Designing a nanobody against a Bacillales acetyltransferase

The surface this nanobody covers is largely helical, bordered by a loop and parts of β-strands, and it mixes hydrophobic with charged side chains. It belongs to an acetyltransferase (GNAT) domain-containing protein from Bacillales. All structures and outcomes here are model predictions, not experimental results.

Target sequence: MVQITNKLDNLNWNELESVFLSAGWKKHKKDLLIRVFLASSFVAIAYEEGKIVGCGRVLSDGEMYACVYDVVIHSEYQGKGIGKAIMSNILSELKDIPFVHLTATTGNELFYTKLGLKKHNTAMARSLNPEYTNEYLSNF

Starting nanobody: QVQLQESGGGLVQAGGSLRLSCAASGNTSSLNAMGWYRQAPGKEREFVAAIDRDGSTGYADSVKGRFTISRDNAKNTVYLQMNSLKPEDTAVYYCASRPPNYWGQGTQVTVSS

Backbone model:
């Protein structure tokens, strides 16, 4: 049974790093995760049997806008509804925010549409990472 | 719009303790995470510790168990209690915010053997 907390107290940062690594996110090193998770407006951390199995984090002004980042599930725990549990917790916490935005990785768009999100027809992005640009961004 | 001022650095013998303070002034209501970084001569600046507005913390492995970060939101001040100091902890220590990205001027910590 998965349990979700919105607190970072006594979080095992090594376990969080291993979640990202298991899912192929090699640039999310522990020190960076500490900085970005602690700087987030709130987070969701999923536990199963005392181990971190997934996460997500949110940047928000608390009034008009929120953006969801780093929704990641440990590869050994995928397909168990943990991603839905994380996103349901996040969307419940954001129920009064009029606009919630994220970008999906390739192949995960349907997961988010089943949660009620829609494609943003005029989204724009700039990335300093050439690999990200090549995969996700195009000229108009 | 925010100024960060460190204090509390100095010379200390190995095994000793120091407490650094970082006072924030200006438009501090937007500050969230605060932290400490350090830079030894000839090395890149490295992360030491961070604390969010709610008091949750994270530490670099090299200092975990020896250093404690804390904050007093009423005073807009962040502290770094440094215990069991080693010569390897010798560096200029910088206070920083995230976001937005503000930096202090730094305070020297020197640990003699």
């Amino acid at each position: 049974m998965v349990q979700i907390t919105n607190k970072l107290d006594n979080l095992n940062w090594n376990e969080l790093e291993s979640v990202f690594l298991s899912a192929g996110w090699k640039k999310h090193k522990k020190d960076l995760l500490i900085r970005v998770f602690l700087a987030s407006s709130f987070v969701a951390i999923a536990y199963e049997e005392g181990k971190i199995v997934g996460c997500g984090r949110v940047l928000s002004d608390g009034e008009m806008y929120a953006c969801v980042y780093d929704v990641v599930i440990h590869s050994e725990y995928q397909g168990k509804g943990i991603g839905k549990a994380i996103m349901s917790n996040i969307l419940s916490e954001l129920k009064d925010i009029p606009f919630v935005h994220l970008t999906a990785t390739t192949g995960n768009e349907l997961f988010y549409t089943k949660l009620g999100l829609k494609k943003h027809n005029t989204a724009m992005a700039r990335s300093l990472n050439p690999e990200y640009t090549n995969e996700y961004l195009s000229n108009f | 719009q925010v100024q960060l001022q460190e204090s509390g650095g100095g010379l200390v013998q190995a095994g000793g303790s120091l407490r650094l303070s970082c006072a924030a002034s200006g438009n501090t209501s937007s500050l969230n995470a605060m932290g400490w970084y350090r830079q030894a001569p000839g090395k890149e600046r490295e992360f030491v510790a961070a604390i969010d507005r709610d008091g949750s913390t994270g530490y670099a492995d090299s200092v975990k168990g020896r250093f404690t970060i804390s904050r007093d939101n009423a005073k807009n001040t962040v502290y770094l209690q440094m215990n069991s100091l080693k010569p390897e902890d010798t560096a200029v220590y910088y206070c920083a915010s995230r976001p937005p990205n503000y930096w202090g001027q730094g305070t020297q910590v020197t640990v003699s053997s």

Numbering runs sequentially along each chain, not by an antibody scheme. Each mutant is built on the current lead, the best design so far. At first this is the starting nanobody, which the model cannot place confidently on the target.

The verdict on Asp52→Tyr/Ser56→Ile is reduced predicted binding. Both replacements put bulkier, more hydrophobic side chains into CDR2, the second binding loop. Neither mutant nor lead has a reliable pose, so contacts cannot explain the result.

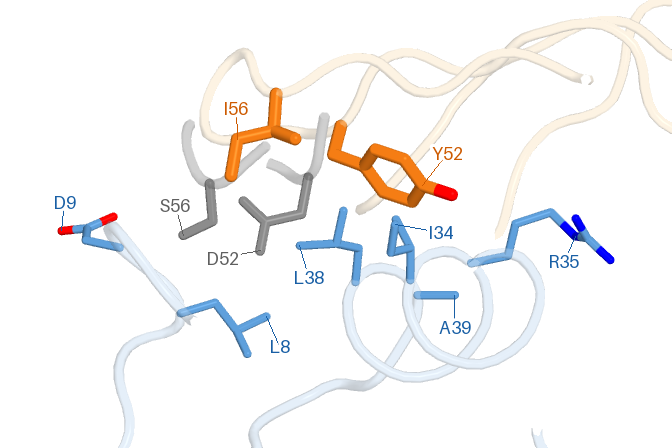
Asp52→Tyr/Ser56→Ile near target Leu8, Ile34 and Leu38, with old side chains gray, new ones orange and target residues blue. Dashes in these pictures mark polar contacts in a single prediction; the discussion ignores those that don't recur across predictions.

Ser56→Asp seems to hurt predicted binding. It adds a negative charge to a loop already carrying Asp52 and Asp54, but the placement remains too uncertain to blame any particular repulsion.

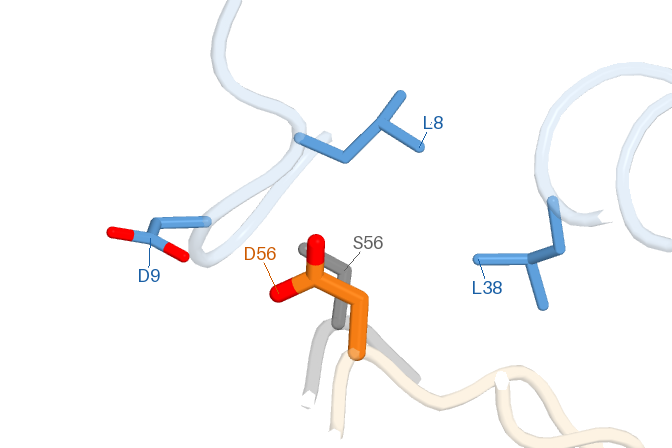
Ser56→Asp with target Leu8, Asp9 and Leu38.

Against the current lead, Asp52→Ala/Gly58→Glu is expected to bind more weakly. CDR2 loses one carboxylate and gains another in place of a flexible glycine, and no dependable pose emerges.

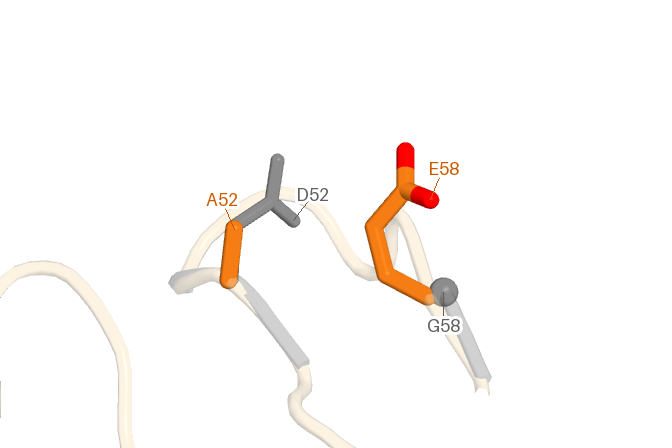
Asp52→Ala/Gly58→Glu, with the old binder laid onto the new pose and no target residue close enough to draw.

For Ala33→Ile/Pro99→Tyr, the computed verdict is reduced binding. This mutant enlarges a small CDR1 side chain and exchanges a rigid CDR3 proline for an aromatic residue. Where either would meet the target is unresolved.

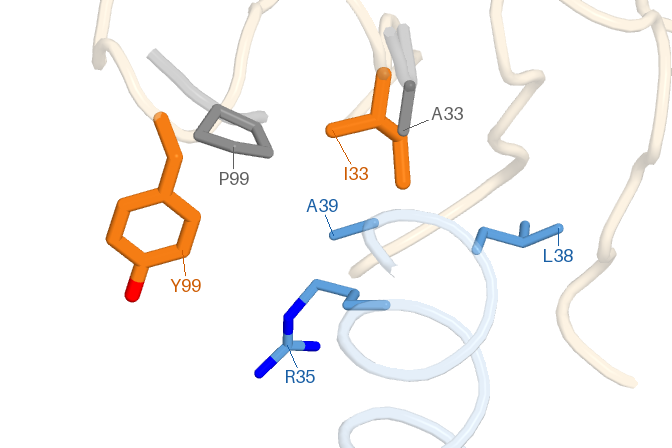
Ala33→Ile/Pro99→Tyr with target Arg35, Leu38 and Ala39.

Ser56→Thr/Gly58→Arg appears to hurt modelled binding. CDR2 gains a branched side chain and a long, positive one, again without a trustworthy interface to interpret.

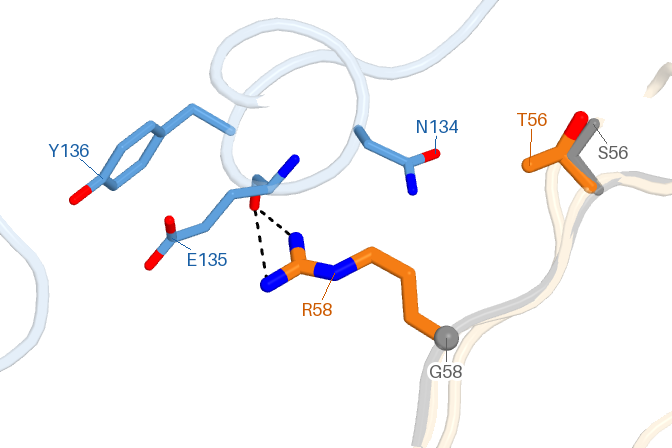
Ser56→Thr/Gly58→Arg near target Asn134, Glu135 and Tyr136, with the old binder laid onto the new pose.

Compared with the lead, Gly58→Val is predicted to bind more weakly. Valine restricts the backbone far more than glycine, which might matter, but the unsettled pose leaves the cause open.

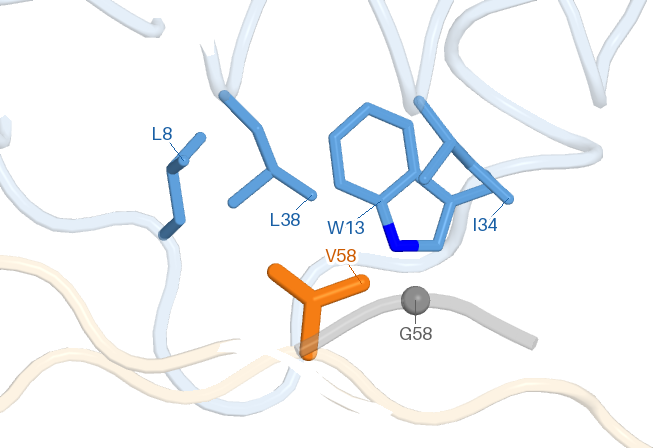
Gly58→Val with target Leu8, Trp13, Ile34 and Leu38.

The verdict on Arg98→Leu is greatly improved predicted binding. The nanobody now takes a well-defined position, with Leu98 of CDR3 resting against target Arg35. A plausible reading is that leucine suits the hydrocarbon stem of that arginine, whereas a second arginine brings like charges together. This mutant becomes the current lead.

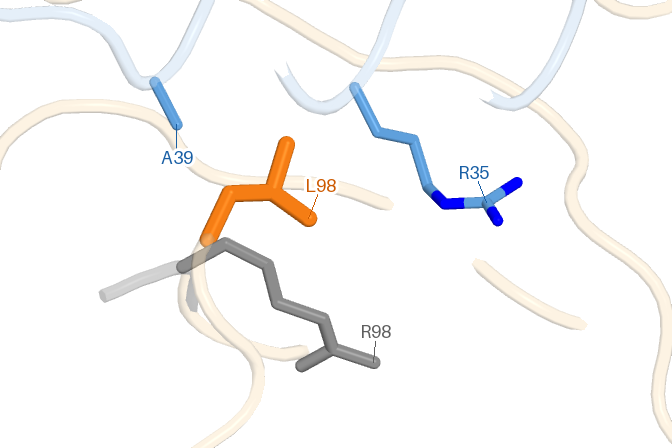
Arg98→Leu with target Arg35 and Ala39.

Ala33→Asp/Asp52→Gly seems to hurt predicted binding badly. In the lead, binder Ala33 and Asp52 both lie against target Leu38, while the mutant can no longer be placed reliably. Pressing a new charge toward that leucine could be costly, as could deleting the side chain at 52, and the effects cannot be separated.

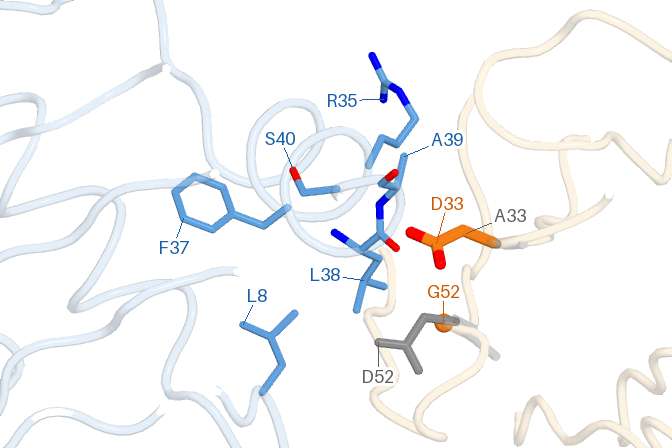
Ala33→Asp/Asp52→Gly laid onto the earlier design's pose, near target Phe37, Leu38 and Ala39.

Set beside the lead, Ser56→Tyr/Tyr59→Ile is expected to bind more weakly. In CDR2, Ser56 sits against target Leu8, and tyrosine extends that contact to Lys7 and Asp9. Binder Tyr59 grazes target Asp31 and Ile34, whereas isoleucine grazes only Ile34. Crowding at 56 or the lost ring at 59 may be responsible. Notice that touching more residues need not improve a design.

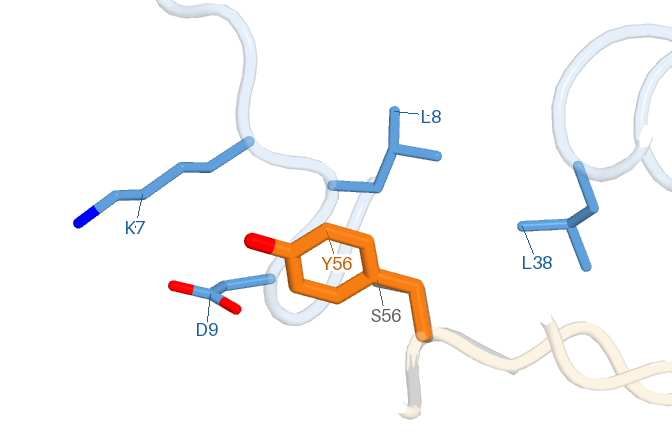
Ser56→Tyr with target Lys7, Leu8, Asp9 and Leu38.

For Asn32→Arg/Ser56→Ala, the computed verdict is improved binding. Asn32 of CDR1 only brushes target Ala39 and Ser40, while the longer arginine settles against Ser41 on a strand. Ala56 keeps the contact with target Leu8, whose hydrocarbon side chain may prefer a methyl group to a hydroxyl. Either replacement could supply the gain, and both join Leu98 in the current lead.

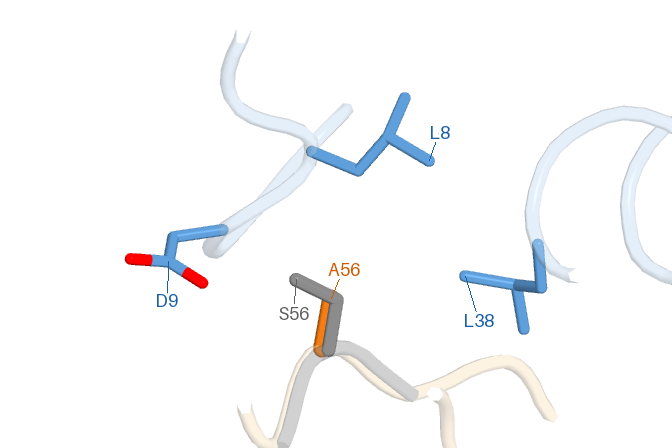
Ser56→Ala with target Leu8, Asp9 and Leu38.

Leu98→Val/Pro99→Tyr appears to hurt modelled binding severely. Valine still meets target Arg35 and adds Ala39, while Tyr99, like the proline, only skims Ala39. Binder Ala33 also reaches Ala39, and Arg32 gains hydrogen bonds to target Ser41 and the Ser60 backbone. These gains do not explain the loss. Perhaps valine's branching near the backbone, or the removal of proline, disturbs CDR3.

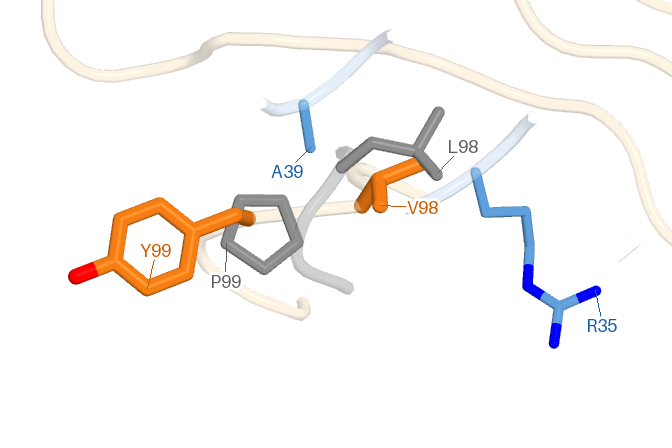
Leu98→Val/Pro99→Tyr with target Arg35 and Ala39.

Relative to the lead, the reversion Leu98→Arg is predicted to bind far more weakly. Position 98 leaves target Arg35 for Ala39, which binder Arg32 and Ala33 now also contact. The shift fits the idea that the two arginines avoid each other.

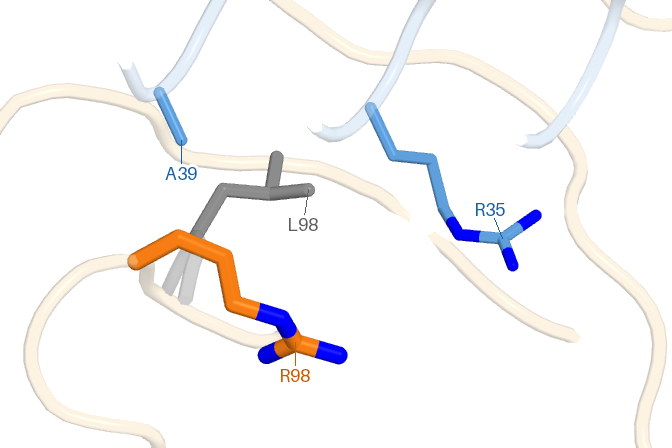
Leu98→Arg with target Arg35 and Ala39.

The verdict on Asp52→Asn/Asp54→Glu is improved predicted binding. Asn52 lies against target Leu38 as aspartate does, but without a charge, which may suit this hydrophobic neighbor. Asp54 has no steady partner, and the longer Glu54 just reaches target Asp9. Over in CDR1, Arg32 gains hydrogen bonds to target Ser41 and the Ser60 backbone. The credit cannot be divided, and both replacements enter the current lead.

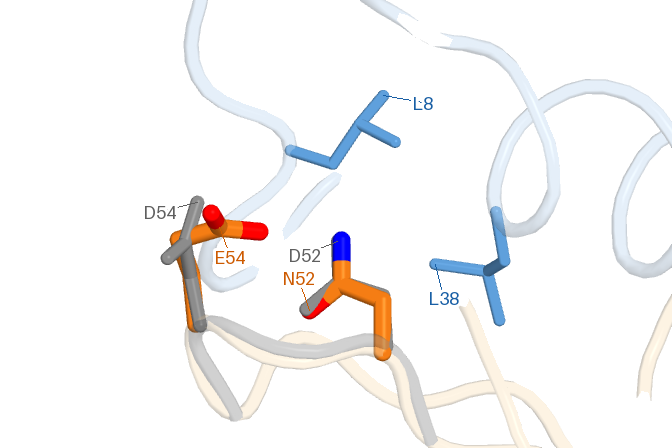
Asp52→Asn/Asp54→Glu with target Leu8 and Leu38.

Leu98→Tyr seems to hurt predicted binding. In this lead, Leu98 touches target Arg35 and Ala39 only lightly, whereas tyrosine presses on both and hydrogen-bonds to the Arg35 backbone. However, binder Arg32 trades its bonds to target Ser41 and Ser60 for one to the Ser40 backbone and a contact with Ala39, and binder Ala33 loses target Leu38. The ring apparently improves its own contacts at the expense of CDR1.

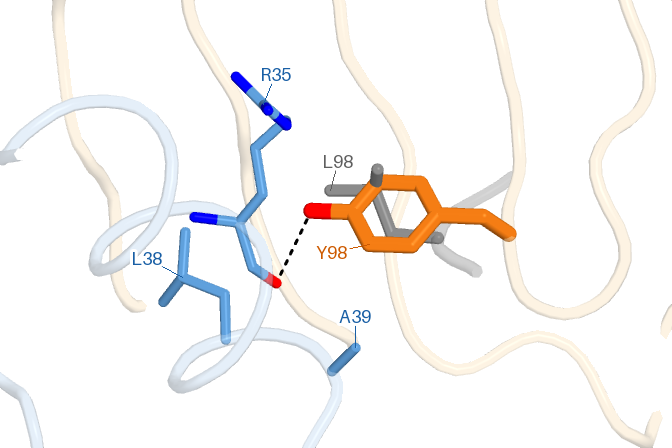
Leu98→Tyr with target Arg35, Leu38 and Ala39.

Against the lead, Ala56→Leu is expected to bind far more weakly. Leucine keeps target Leu8 and adds Asp9, but the backbone of binder Thr57 loses its hydrogen bond to target Trp13, and Ala33 comes off target Leu38. The extra bulk probably props the surfaces apart.

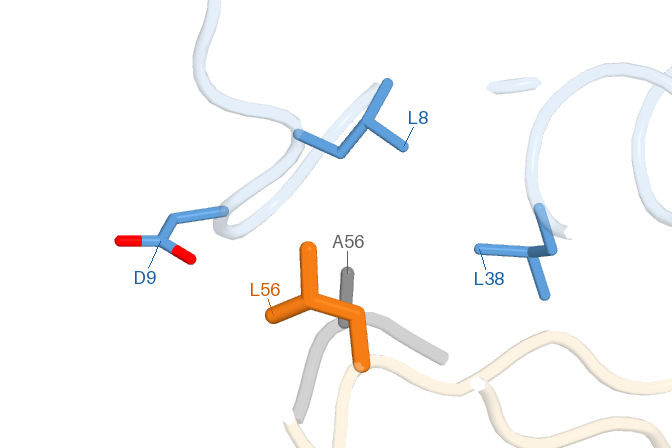
Ala56→Leu with target Leu8, Asp9 and Leu38.

For Leu98→Arg, now made alongside Asn52 and Glu54, the computed verdict is greatly reduced binding. The light contact with target Arg35 disappears, leaving a glancing one with Ala39, and binder Arg32 and Ala33 again move onto Ala39. Since so little packing is lost, charge repulsion is the likelier explanation.

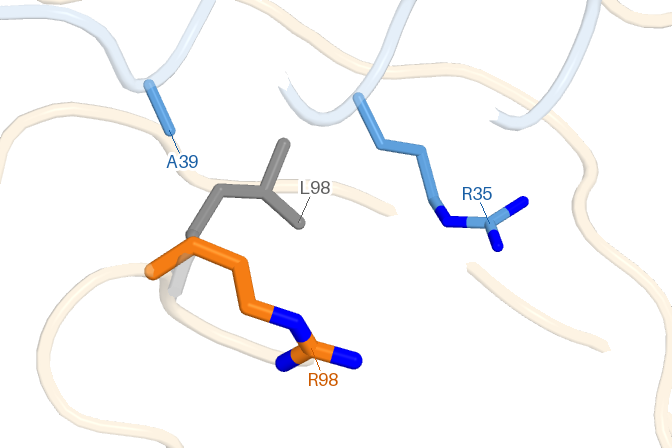
Leu98→Arg beside target Arg35 and Ala39.

The best design overall carries Asn32→Arg/Asp52→Asn/Asp54→Glu/Ser56→Ala/Arg98→Leu. It has a confidently modelled interface and is predicted to bind far better than the starting nanobody.

Final sequence: QVQLQESGGGLVQAGGSLRLSCAASGNTSSLRAMGWYRQAPGKEREFVAAINREGATGYADSVKGRFTISRDNAKNTVYLQMNSLKPEDTAVYYCASLPPNYWGQGTQVTVSS

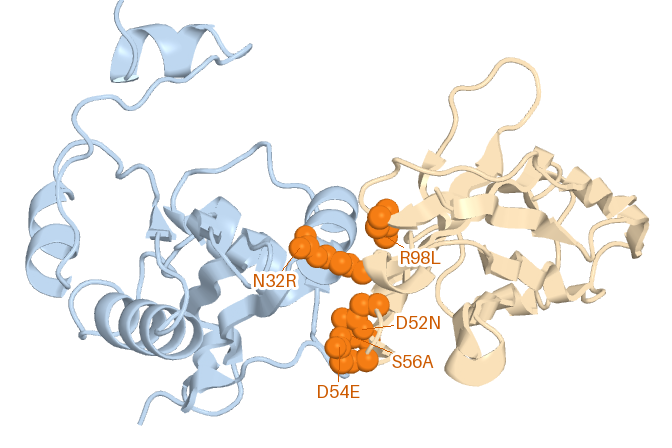
The final complex, with the target pale blue, the binder pale orange and side chains that differ from the start as orange spheres.

The predictions favor a binder that fits closely over the target helix spanning Lys30 to Ala39. Binder Ala33 and Asn52 cover target Leu38, suggesting compact, uncharged side chains there. The unchanged framework contributes too: Tyr37 lies on target Arg35, Phe47 spans Asp31, Ile34 and Arg35, and binder Asp61 forms a salt bridge with target Lys30. Beyond this helix, the Thr57 backbone bonds to target Trp13, and a long hydrogen-bond donor, Arg32, reaches target Ser41 and Ser60, though its benefit is never isolated.

The clearest predicted preference is at binder position 98, which favors a medium-sized hydrophobic leucine over tyrosine and especially over arginine. Position 56 favors a small side chain such as alanine against target Leu8. The predictions argue against positive charge at 98, bulk or negative charge at 56 and, more tentatively, replacing Gly58, Ala33 or Pro99. They also disfavor larger side chains that win local contacts while breaking others across the interface.